The target is annotated as a multidrug MFS transporter from Bacillota, and the sequence shown may be one domain of it.

Target sequence: MIFVTVGTHEDSFDRLIKEIDRLKGEKIILEDVKIQIGYTKYLPKYCSYERVIGFERMNKLAKEARIIITHGGPGSMLLALQYNKIPIVVPRQKKFNEHVDDHQVYFSKRMKAENRVLTVFDIECLEDIIVNYSEIVANNEVDEVSCTSNFVRRFKIIADELLI

Starting design, a nanobody (VHH) numbered sequentially along the chain: QVQLVETGGGLVQPGGSLKLSCAASGSSVNSILMGWYRQAPGKQRELVATMNLDGYTASEDSVKGRFTISRDNAKNTVYLQMNSLKPEDTAVYYCNAKLYRGGRQDYWGQGTQVTVSS

The two are predicted to dock like this:
Amino acid sequence: MIFVTVGTHEDSFDRLIKEIDRLKGEKIILEDVKIQIGYTKYLPKYCSYERVIGFERMNKLAKEARIIITHGGPGSMLLALQYNKIPIVVPRQKKFNEHVDDHQVYFSKRMKAENRVLTVFDIECLEDIIVNYSEIVANNEVDEVSCTSNFVRRFKIIADELLI
Amino acid sequence: QVQLVETGGGLVQPGGSLKLSCAASGSSVNSILMGWYRQAPGKQRELVATMNLDGYTASEDSVKGRFTISRDNAKNTVYLQMNSLKPEDTAVYYCNAKLYRGGRQDYWGQGTQVTVSS
């Protein structure tokens, strides 16, 4: 299953939750999705959700999940790493009114430099990262993936063409 | 460039079975998202069954339990096993491949006709 958490910060995270729900509804994501939506205003149509999840249940979901998708909060990233999983991290950004500042962006960039997380800044990259997650992790390609517009996509295309 | 060739369509009586094949070239079927779609006369093309890179599958509700998507990596081929066929399953069946490089790119086969009639 896929576990998604946006934390409990009071600002809505519609950008992430809408995209996950779209991918489930379009049958791009085929496995079960469980979402902690926090105070997000958008309610998923195709995914199971809860607003707040207790500590023991968070740990159980993080242990059971194949993919953990989280906001840029340090606690949620460390939870995934505790279970030896490389989380997909979508940091909250000030420009989207998701937080008062960009501290999650800066922290996520530091964790990305250590090749322990898959950071997504542009939500349009999330589909590619989810679809390719097992291959990225199995082939130790975490450092080759960046969710910046055309540059990341162009590197991925070149690599696929050389192998195929 | 991915190329897809469907085979296995034909005329069959209600309750019968067919197995469609989609031979792929230009990419491995275990490295792309594969699906079967169908288009009945006067209707829009609709998803029938899909398989992701990890081997998870899903089917549309109207064919659930009757149609099964599968793949053979050695033959680079995806199949649709169609059982308990009904007249409403009559359509052109298309193979689809989704390749994720610089965004999603969809590739389609030519289609194969399935006709379920007495």
């Amino acid at each position: 299953m896929i576990f998604v958490t946006v934390g409990t910060h009071e600002d809505s995270f519609d950008r992430l939750i809408k995209e996950i729900d779209r991918l489930k509804g379009e049958k791009i994501i085929l496995e079960d999705v469980k979402i902690q939506i926090g105070y997000t205003k958008y309610l998923p149509k195709y995914c199971s959700y809860e607003r707040v999840i207790g500590f023991e249940r968070m740990n159980k979901l993080a242990k059971e999940a194949r993919i953990i998708i989280t906001h840029g909060g340090p606690g949620s990233m460390l939870l995934a790493l505790q279970y030896n999983k490389i989380p997909i991290v979508v940091p909250r950004q000030k420009k989207f009114n998701e937080h008062v500042d960009d501290h999650q962006v800066y922290f996520s960039k530091r964790m990305k430099a250590e090749n322990r997380v898959l950071t997504v800044f542009d939500i349009e990259c999330l589909e590619d990262i989810i679809v390719n997650y097992s291959e990225i992790v199995a082939n130790n390609e975490v450092d080759e993936v960046s969710c910046t517009s055309n540059f990341v996509r162009r590197f991925k295309i070149i690599a696929d063409e050389l192998l195929i | 460039q991915v190329q897809l060739v469907e085979t296995g369509g034909g005329l069959v009586q209600p309750g019968g079975s067919l197995k469609l094949s989609c031979a792929a070239s230009g990419s491995s079927v275990n490295s792309i998202l594969m699906g079967w779609y169908r288009q009945a006369p006067g209707k829009q093309r609709e998803l029938v069954a899909t398989m992701n890179l990890d081997g998870y599958t899903a089917s549309e509700d109207s064919v659930k339990g009757r149609f099964t998507i599968s793949r053979d990596n050695a033959k680079n081929t995806v199949y649709l096993q169609m059982n308990s066929l009904k007249p409403e399953d009559t359509a052109v069946y298309y193979c689809n491949a989704k390749l994720y490089r610089g965004g999603r790119q969809d590739y389609w086969g030519q289609g194969t006709q399935v006709t379920v009639s007495s």

The structures, contacts and changes in binding described here all come from computational models; none has been measured in an experiment.

### Mutant 1: Y56Q and G102R

This mutant combines Y56Q in CDR2 with G102R in CDR3. Together the mutations are computed to be roughly neutral, so the best design so far remains the starting one. Binder Tyr56 rests against target Leu30 and Glu31, two loop residues. Gln56 only brushes Leu30, while position 102 has no lasting target contact either as glycine or as arginine. The binder also shifts on the target. The lost contact at position 56 would suggest a penalty, and the contacts do not show what offsets it.

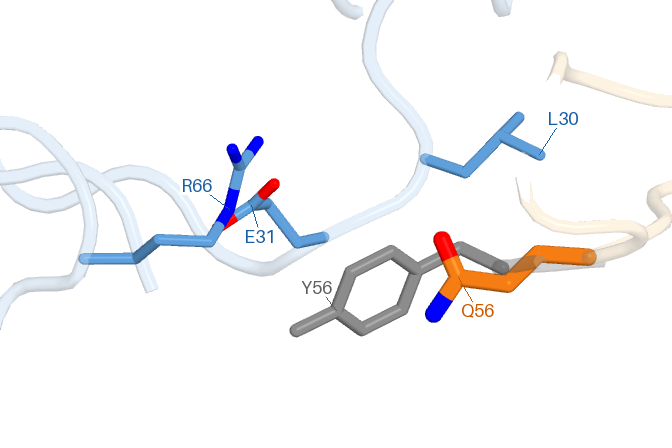
Close-up of Y56Q with target residues Leu30, Glu31 and Arg66; the old side chain is gray, the new one orange and the target's residues blue. In every panel, a dashed line is a polar contact in that particular model; the text follows the consensus of the predictions, so the two can differ.

### Mutant 2: Y100W and R101S

Two neighboring CDR3 residues change here, Y100W and R101S. The pair is computed to be unfavorable, and the best design so far is kept. Tyr100 hydrogen-bonds to target Glu127 and lies against Glu127, Asp128 and Val131 on a helix. Trp100 retains all of this and adds contact with Ile28. Arg101 lightly touches Asp128, whereas Ser101 lightly touches Phe155, Lys156 and Ile157 instead. Removing a positive charge near Asp128 may contribute to the loss, but the two mutations are not separated, and the contacts at position 100 alone would not predict it.

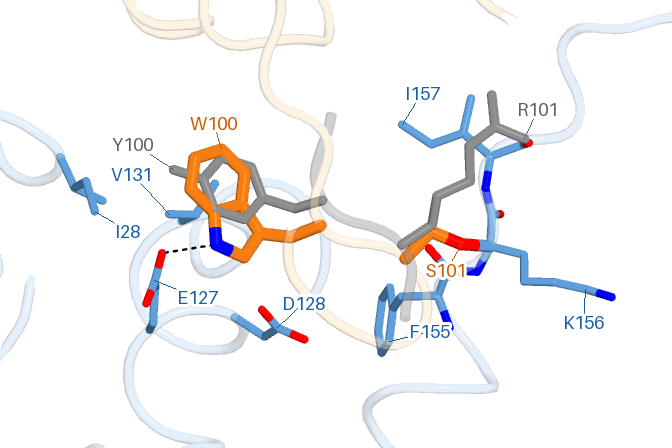
Close-up of Y100W and R101S with target residues Ile28, Glu127, Asp128, Val131, Phe155, Lys156 and Ile157.

### Mutant 3: Y56F and R104P

Y56F in CDR2 is paired with R104P in CDR3. This combination is computed to be unfavorable and is not carried forward. In the best design so far, Tyr56 covers target Leu30 and Glu31, and Arg104 forms a salt bridge with target Glu127. The model does not place the mutant reliably, so its new contacts cannot be read. Proline has no charge with which to replace the salt bridge, which probably matters, although the share of each mutation remains unknown.

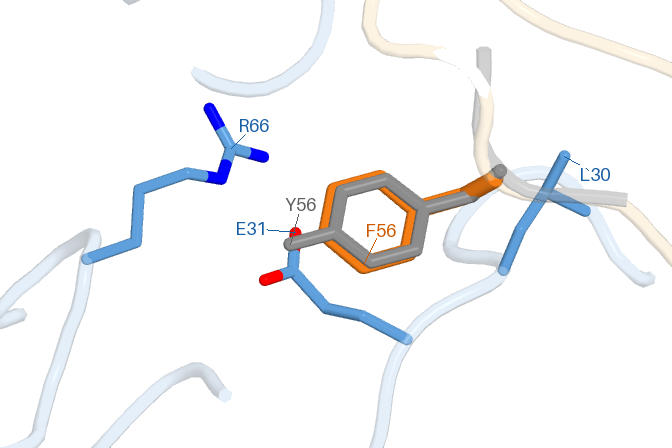
Close-up of Y56F with target residues Leu30, Glu31 and Arg66.

### Mutant 4: R104K

The only mutation is R104K, in CDR3. It is computed to be unfavorable, and arginine stays. Both side chains are positively charged, and both form a salt bridge with target Glu127, so the listed contacts do not explain the drop. One possible reason is that arginine's larger charged group suits this acidic site better than lysine's smaller one. Since nothing else changes, the predicted loss belongs to this substitution.

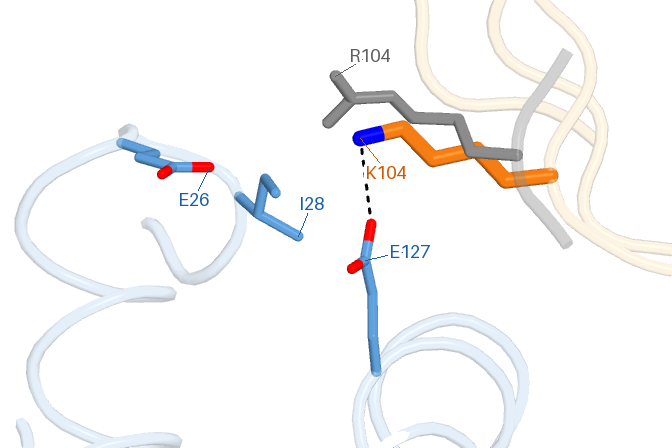
Close-up of R104K with target residues Glu26, Ile28 and Glu127.

### Mutant 5: L53W and Y100M

L53W in CDR2 is made together with Y100M in CDR3. The double mutant is computed to be strongly unfavorable, leaving the best design so far unchanged. Leu53 sits against target Val131. Tyr100 reaches the same valine, along with Glu127 and Asp128, and hydrogen-bonds to Glu127. With both residues replaced, the model finds no dependable placement for the binder. Methionine is hydrophobic but lacks tyrosine's aromatic ring and hydroxyl, a plausible source of trouble; the larger tryptophan at position 53 could be another.

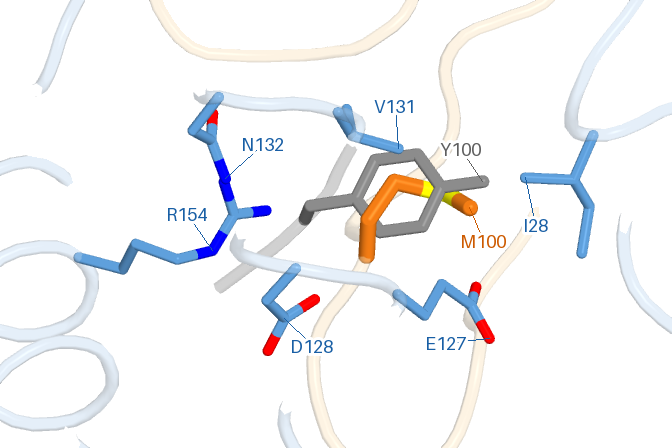
Close-up of Y100M with target residues Ile28, Glu127, Asp128, Val131, Asn132 and Arg154.

### Mutant 6: Y100N

Y100N changes a single CDR3 residue. The mutation is computed to be strongly unfavorable, and Tyr100 is retained. Tyr100 combines a hydrogen bond to target Glu127 with broad contact across Glu127, Asp128 and Val131. The mutant has no trustworthy predicted placement, so what Asn100 touches is uncertain. Asparagine is polar but small and has no aromatic ring, which suggests that polarity alone cannot stand in for tyrosine here. This result isolates position 100 and marks it as sensitive.

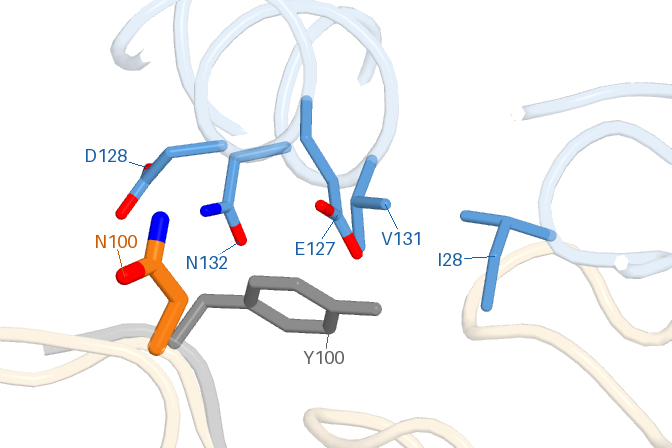
Close-up of Y100N, with the variant laid onto the earlier design's pose, and target residues Ile28, Glu127, Asp128, Val131 and Asn132.

### Mutant 7: N52Q and G102A

This mutant carries N52Q in CDR2 and G102A in CDR3. The two mutations together are computed to be strongly unfavorable and are dropped. Asn52 rests against target Leu30, while Gly102 has no steady target contact. Once both change, the predicted binding arrangement is no longer reliable. Glutamine keeps the same kind of polar group as asparagine on a longer side chain, so the added length may be poorly tolerated near Leu30. That remains tentative, because G102A is never tested alone.

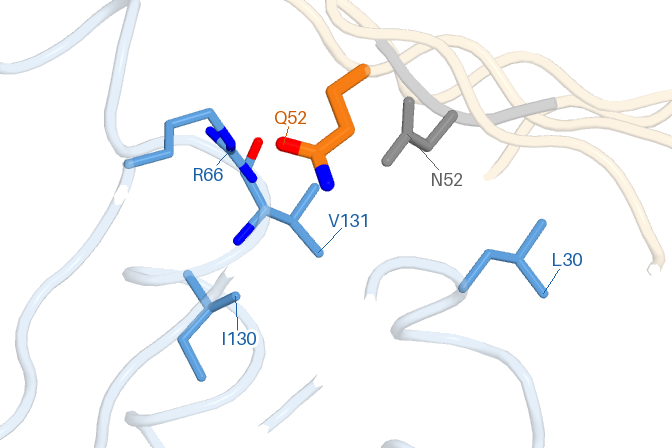
Close-up of N52Q with target residues Leu30, Arg66, Ile130 and Val131.

### Mutant 8: L53I and Y100R

L53I in CDR2 accompanies Y100R in CDR3. The mutant is computed to be strongly unfavorable, and the best design so far is still the starting one. Leu53 touches target Val131, and Tyr100 spans Glu127, Asp128 and Val131. Arginine might seem suited to the two acidic residues, yet the model cannot settle on a placement for this binder. A positive charge apparently does not make up for the lost aromatic ring, though L53I may also play a part.

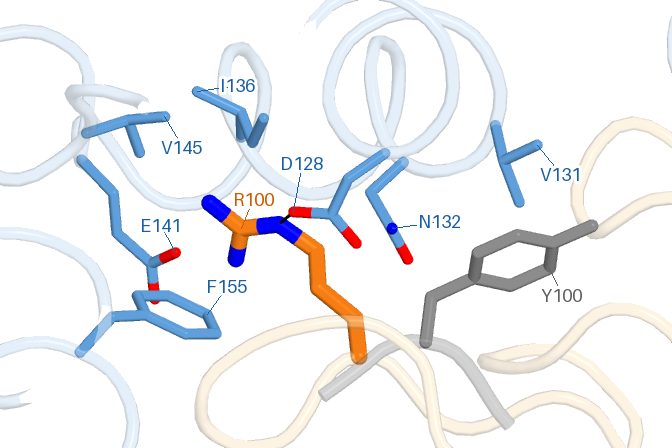
Close-up of Y100R with target residues Asp128, Val131, Asn132, Ile136, Glu141, Val145 and Phe155.

### Mutant 9: A58Y and Q105T

A58Y lies at the end of CDR2 and Q105T in CDR3. The pair is computed to be favorable, and both mutations are carried forward in the new best design so far. Ala58 only grazes target Lys27 and Leu30, whereas Tyr58 lies firmly against Lys27. Position 105 has no steady target contact before or after. The likely contribution is the larger aromatic surface at position 58, but Q105T is not tested separately, so the gain cannot be assigned with certainty.

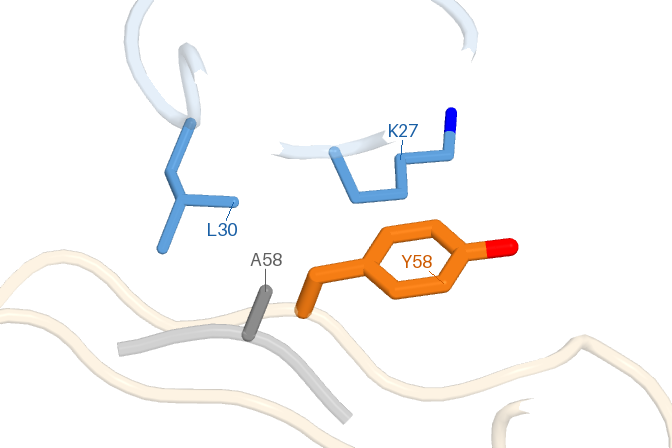
Close-up of A58Y with target residues Lys27 and Leu30.

### Mutant 10: D54N

D54N replaces one CDR2 residue. It is computed to be about neutral, and the best design so far keeps Asp54. In that design, Asp54 forms a salt bridge with target Arg66. Asn54 has no charge and loses the salt bridge, but hydrogen-bonds to target Ser134. The new hydrogen bond may compensate for the lost charge pairing. On this prediction, a negative charge at position 54 is useful but not essential, provided that the side chain can still make a polar contact.

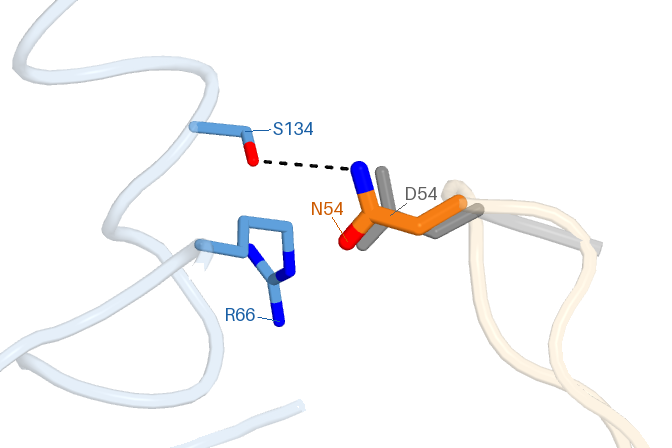
Close-up of D54N with target residues Arg66 and Ser134.

### Mutant 11: G103K

The mutation is G103K, in CDR3. Its effect is computed to be close to zero, so Gly103 stays in the best design so far. The backbone of Gly103 hydrogen-bonds to target Asp128. That bond disappears in the mutant, where Lys103 only brushes target Glu124. Elsewhere, Tyr58 gains contact with Leu30, while Tyr56 loses a hydrogen bond to Glu31. These gains and losses may roughly cancel; the new lysine, despite its charge, forms no firm partnership with Glu124.

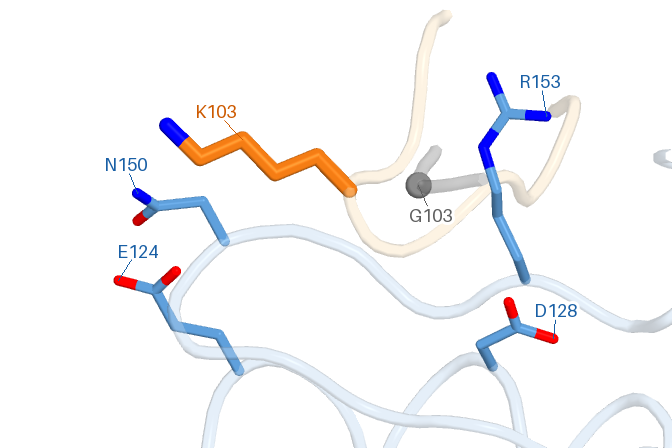
Close-up of G103K with target residues Glu124, Asp128, Asn150 and Arg153.

### Mutant 12: S31K

S31K is a single mutation in CDR1. It is computed to be favorable and becomes part of the best design so far. Ser31 lightly touches target Asn132; Lys31 instead comes near Glu135, though the contact is slight. The backbone of Tyr100 gains a hydrogen bond to Asn132, while Tyr56 loses its hydrogen bond to Glu31. Placing a positive charge near an acidic residue is the simplest explanation for the predicted gain, which is attributable to this mutation because it is the only one made.

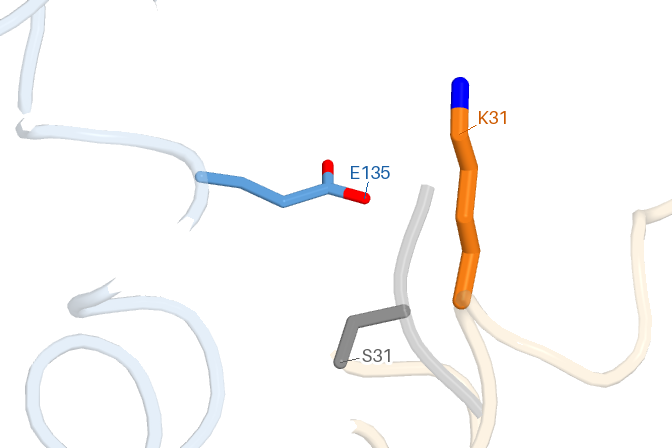
Close-up of S31K, with the old binder laid onto the new pose, and target residue Glu135.

### Mutant 13: S28P and Y56F

S28P in CDR1 is combined with Y56F in CDR2. The two are computed to be favorable together, and both enter the best design so far. Position 28 has no steady target contact as serine or proline. Phe56 keeps the contact that Tyr56 has with target Leu30 and Glu31. Phenylalanine is less polar than tyrosine, which may suit the contact with Leu30, but S28P could also contribute. The earlier unfavorable mutant containing Y56F also lost Arg104, so the two results do not conflict.

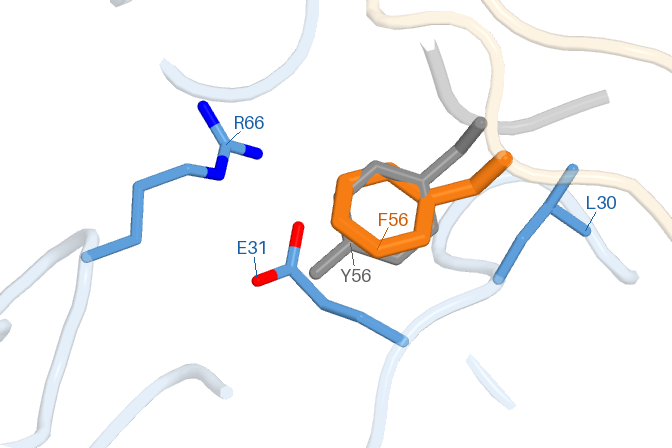
Close-up of Y56F with target residues Leu30, Glu31 and Arg66.

### Mutant 14: Y58F

Y58F removes one hydroxyl group in CDR2. The change is computed to be essentially neutral, and Tyr58 remains in the best design so far. Both Tyr58 and Phe58 lie against target Lys27. The aromatic ring is common to both, so the hydroxyl is probably dispensable at this position.

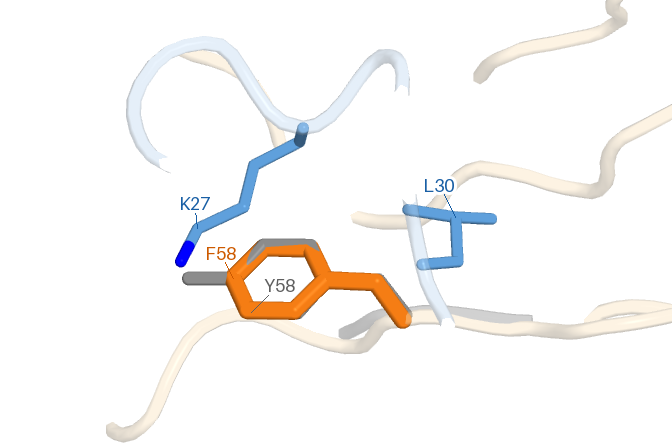
Close-up of Y58F with target residues Lys27 and Leu30.

### Mutant 15: F56Y and Y100D

F56Y restores the earlier CDR2 tyrosine, while Y100D introduces an acid in CDR3. The mutant is computed to be strongly unfavorable and is set aside. Phe56 covers target Leu30 and Glu31. Tyr100 contacts Glu127, Asp128 and Val131, and its backbone hydrogen-bonds to Asn132. The model gives no dependable arrangement for the mutant. Asp100 would bring a negative charge to a site that already contains Glu127 and Asp128, so repulsion is a likely factor, although F56Y changes at the same time.

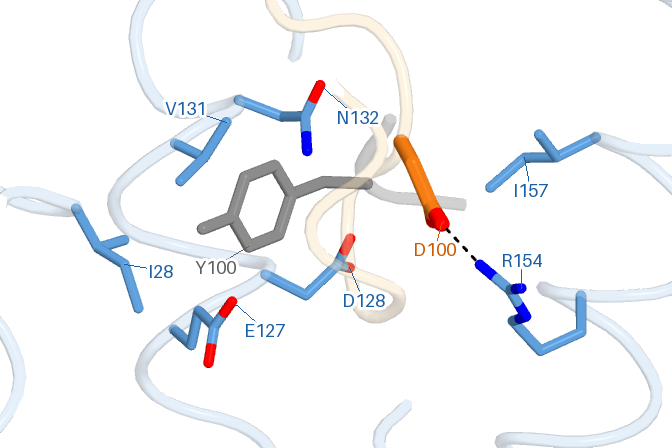
Close-up of Y100D with target residues Ile28, Glu127, Asp128, Val131, Asn132, Arg154 and Ile157.

### Mutant 16: N30S, I32L, L33H and Y58F

Three CDR1 mutations, N30S, I32L and L33H, join Y58F in CDR2. The set is computed to be favorable, and all four are carried forward. Leu33 rests against target Ile28. His33 keeps that contact, adds Leu30, and its side chain hydrogen-bonds to the backbone of Lys27. Positions 30 and 32 have no steady target contact before or after, and Phe58 still covers Lys27. Because Y58F alone is about neutral in the same background, the gain more likely comes from CDR1. The added polar contact of His33 is a plausible reason, but the three CDR1 mutations are not separated.

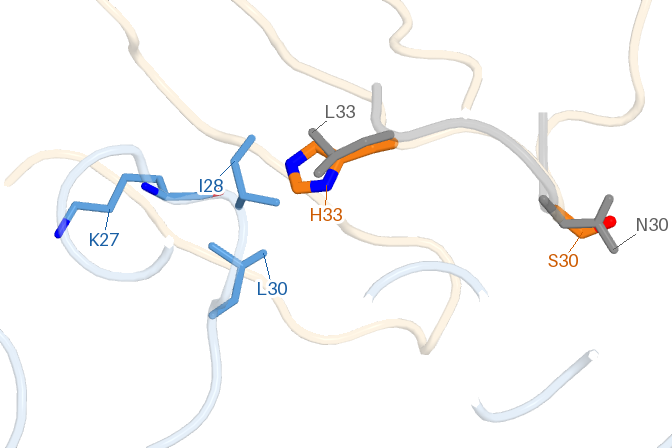
Close-up of L33H and N30S with target residues Lys27, Ile28 and Leu30.

### Mutant 17: D54G

D54G removes the side chain at a CDR2 position. This mutation is computed to be unfavorable, and Asp54 is kept. Asp54 forms a salt bridge with target Arg66 and a hydrogen bond to target Ser134; Gly54 has no steady target contact. The binder also shifts, and Phe56 loses its contact with Glu31. Losing both polar interactions probably explains the result. It also fits the neutral D54N mutant, in which asparagine can still hydrogen-bond to Ser134.

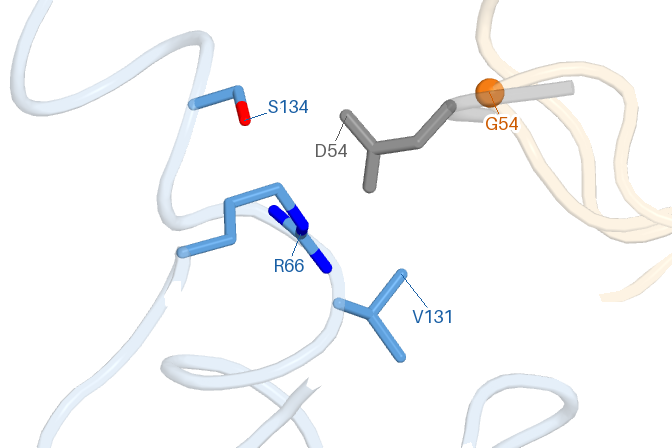
Close-up of D54G with target residues Arg66, Val131 and Ser134.

### Mutant 18: T50I and F56N

T50I and F56N both alter CDR2. Together they are computed to be unfavorable, so the best design so far is unchanged. Thr50 lies against target Leu30, but Ile50 moves to Lys27. Phe56 covers Leu30 and Glu31, whereas Asn56 only brushes Leu30. Phe58 gains contact with Leu30, but His33 loses Ile28, and binder Arg104 comes close to target Arg22, which has the same charge. Loss of the aromatic ring at position 56 may weaken this region, though T50I shares responsibility.

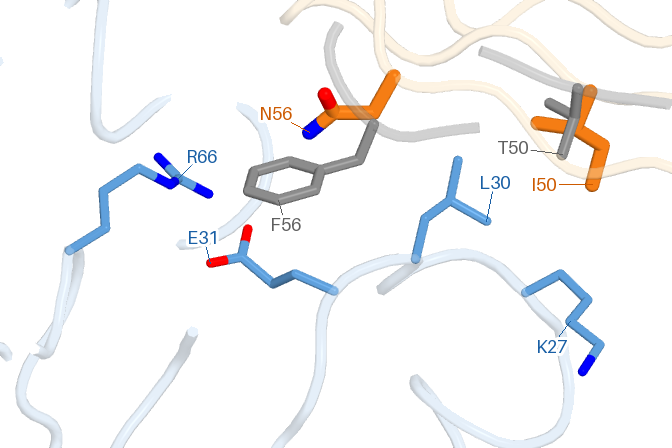
Close-up of T50I and F56N with target residues Lys27, Leu30, Glu31 and Arg66.

### The final design

The overall best design is the one reached with N30S, I32L, L33H and Y58F. Relative to the starting design it carries S28P, N30S, S31K, I32L, L33H, Y56F, A58F and Q105T, and its predicted improvement is large.

Final sequence: QVQLVETGGGLVQPGGSLKLSCAASGSPVSKLHMGWYRQAPGKQRELVATMNLDGFTFSEDSVKGRFTISRDNAKNTVYLQMNSLKPEDTAVYYCNAKLYRGGRTDYWGQGTQVTVSS

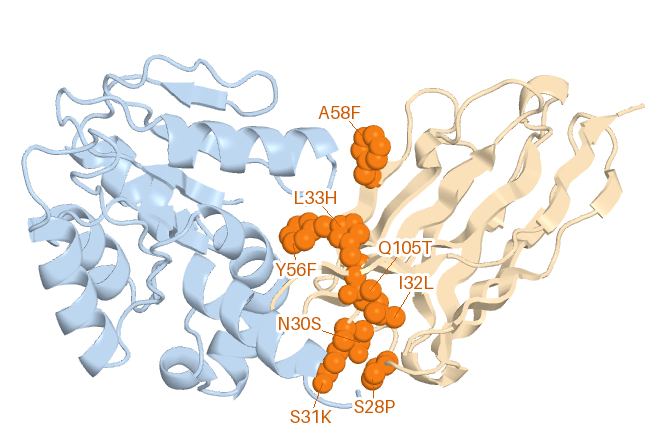
The whole final complex, with the target in pale blue, the binder in pale orange, and the side chains that differ from the start as orange spheres.

### What this target wants from a binder

The predictions favor a binder that covers the target's Lys27 to Glu31 loop with CDR1 and CDR2 while CDR3 holds the acidic helix around Glu127 and Asp128. Tyr100 is the clearest anchor. Asparagine alone is strongly unfavorable there, and every other replacement tried is unfavorable in combination, including tryptophan, which keeps the main contacts. Position 104 favors arginine facing Glu127; even lysine is predicted to be worse.

At position 54, a side chain able to make polar contacts with Arg66 or Ser134 is favored, and glycine is best avoided. Lysine at position 31 suits nearby Glu135, with which it forms a salt bridge in the final model. Position 58 favors an aromatic ring over Lys27, and tyrosine and phenylalanine serve about equally well. An aromatic residue at position 56 also looks useful against Leu30 and Glu31, but less certainly: glutamine appears in a neutral pair, and position 56 is never changed alone.

Histidine at position 33 is promising for its contacts with Lys27, Ile28 and Leu30, although its effect is not isolated. Asn52 and Leu53 are best left alone until tested singly, since changes there appear only in strongly unfavorable combinations. Above all, the predictions advise against giving up the aromatic ring at position 100, or placing a negative charge there beside Glu127 and Asp128.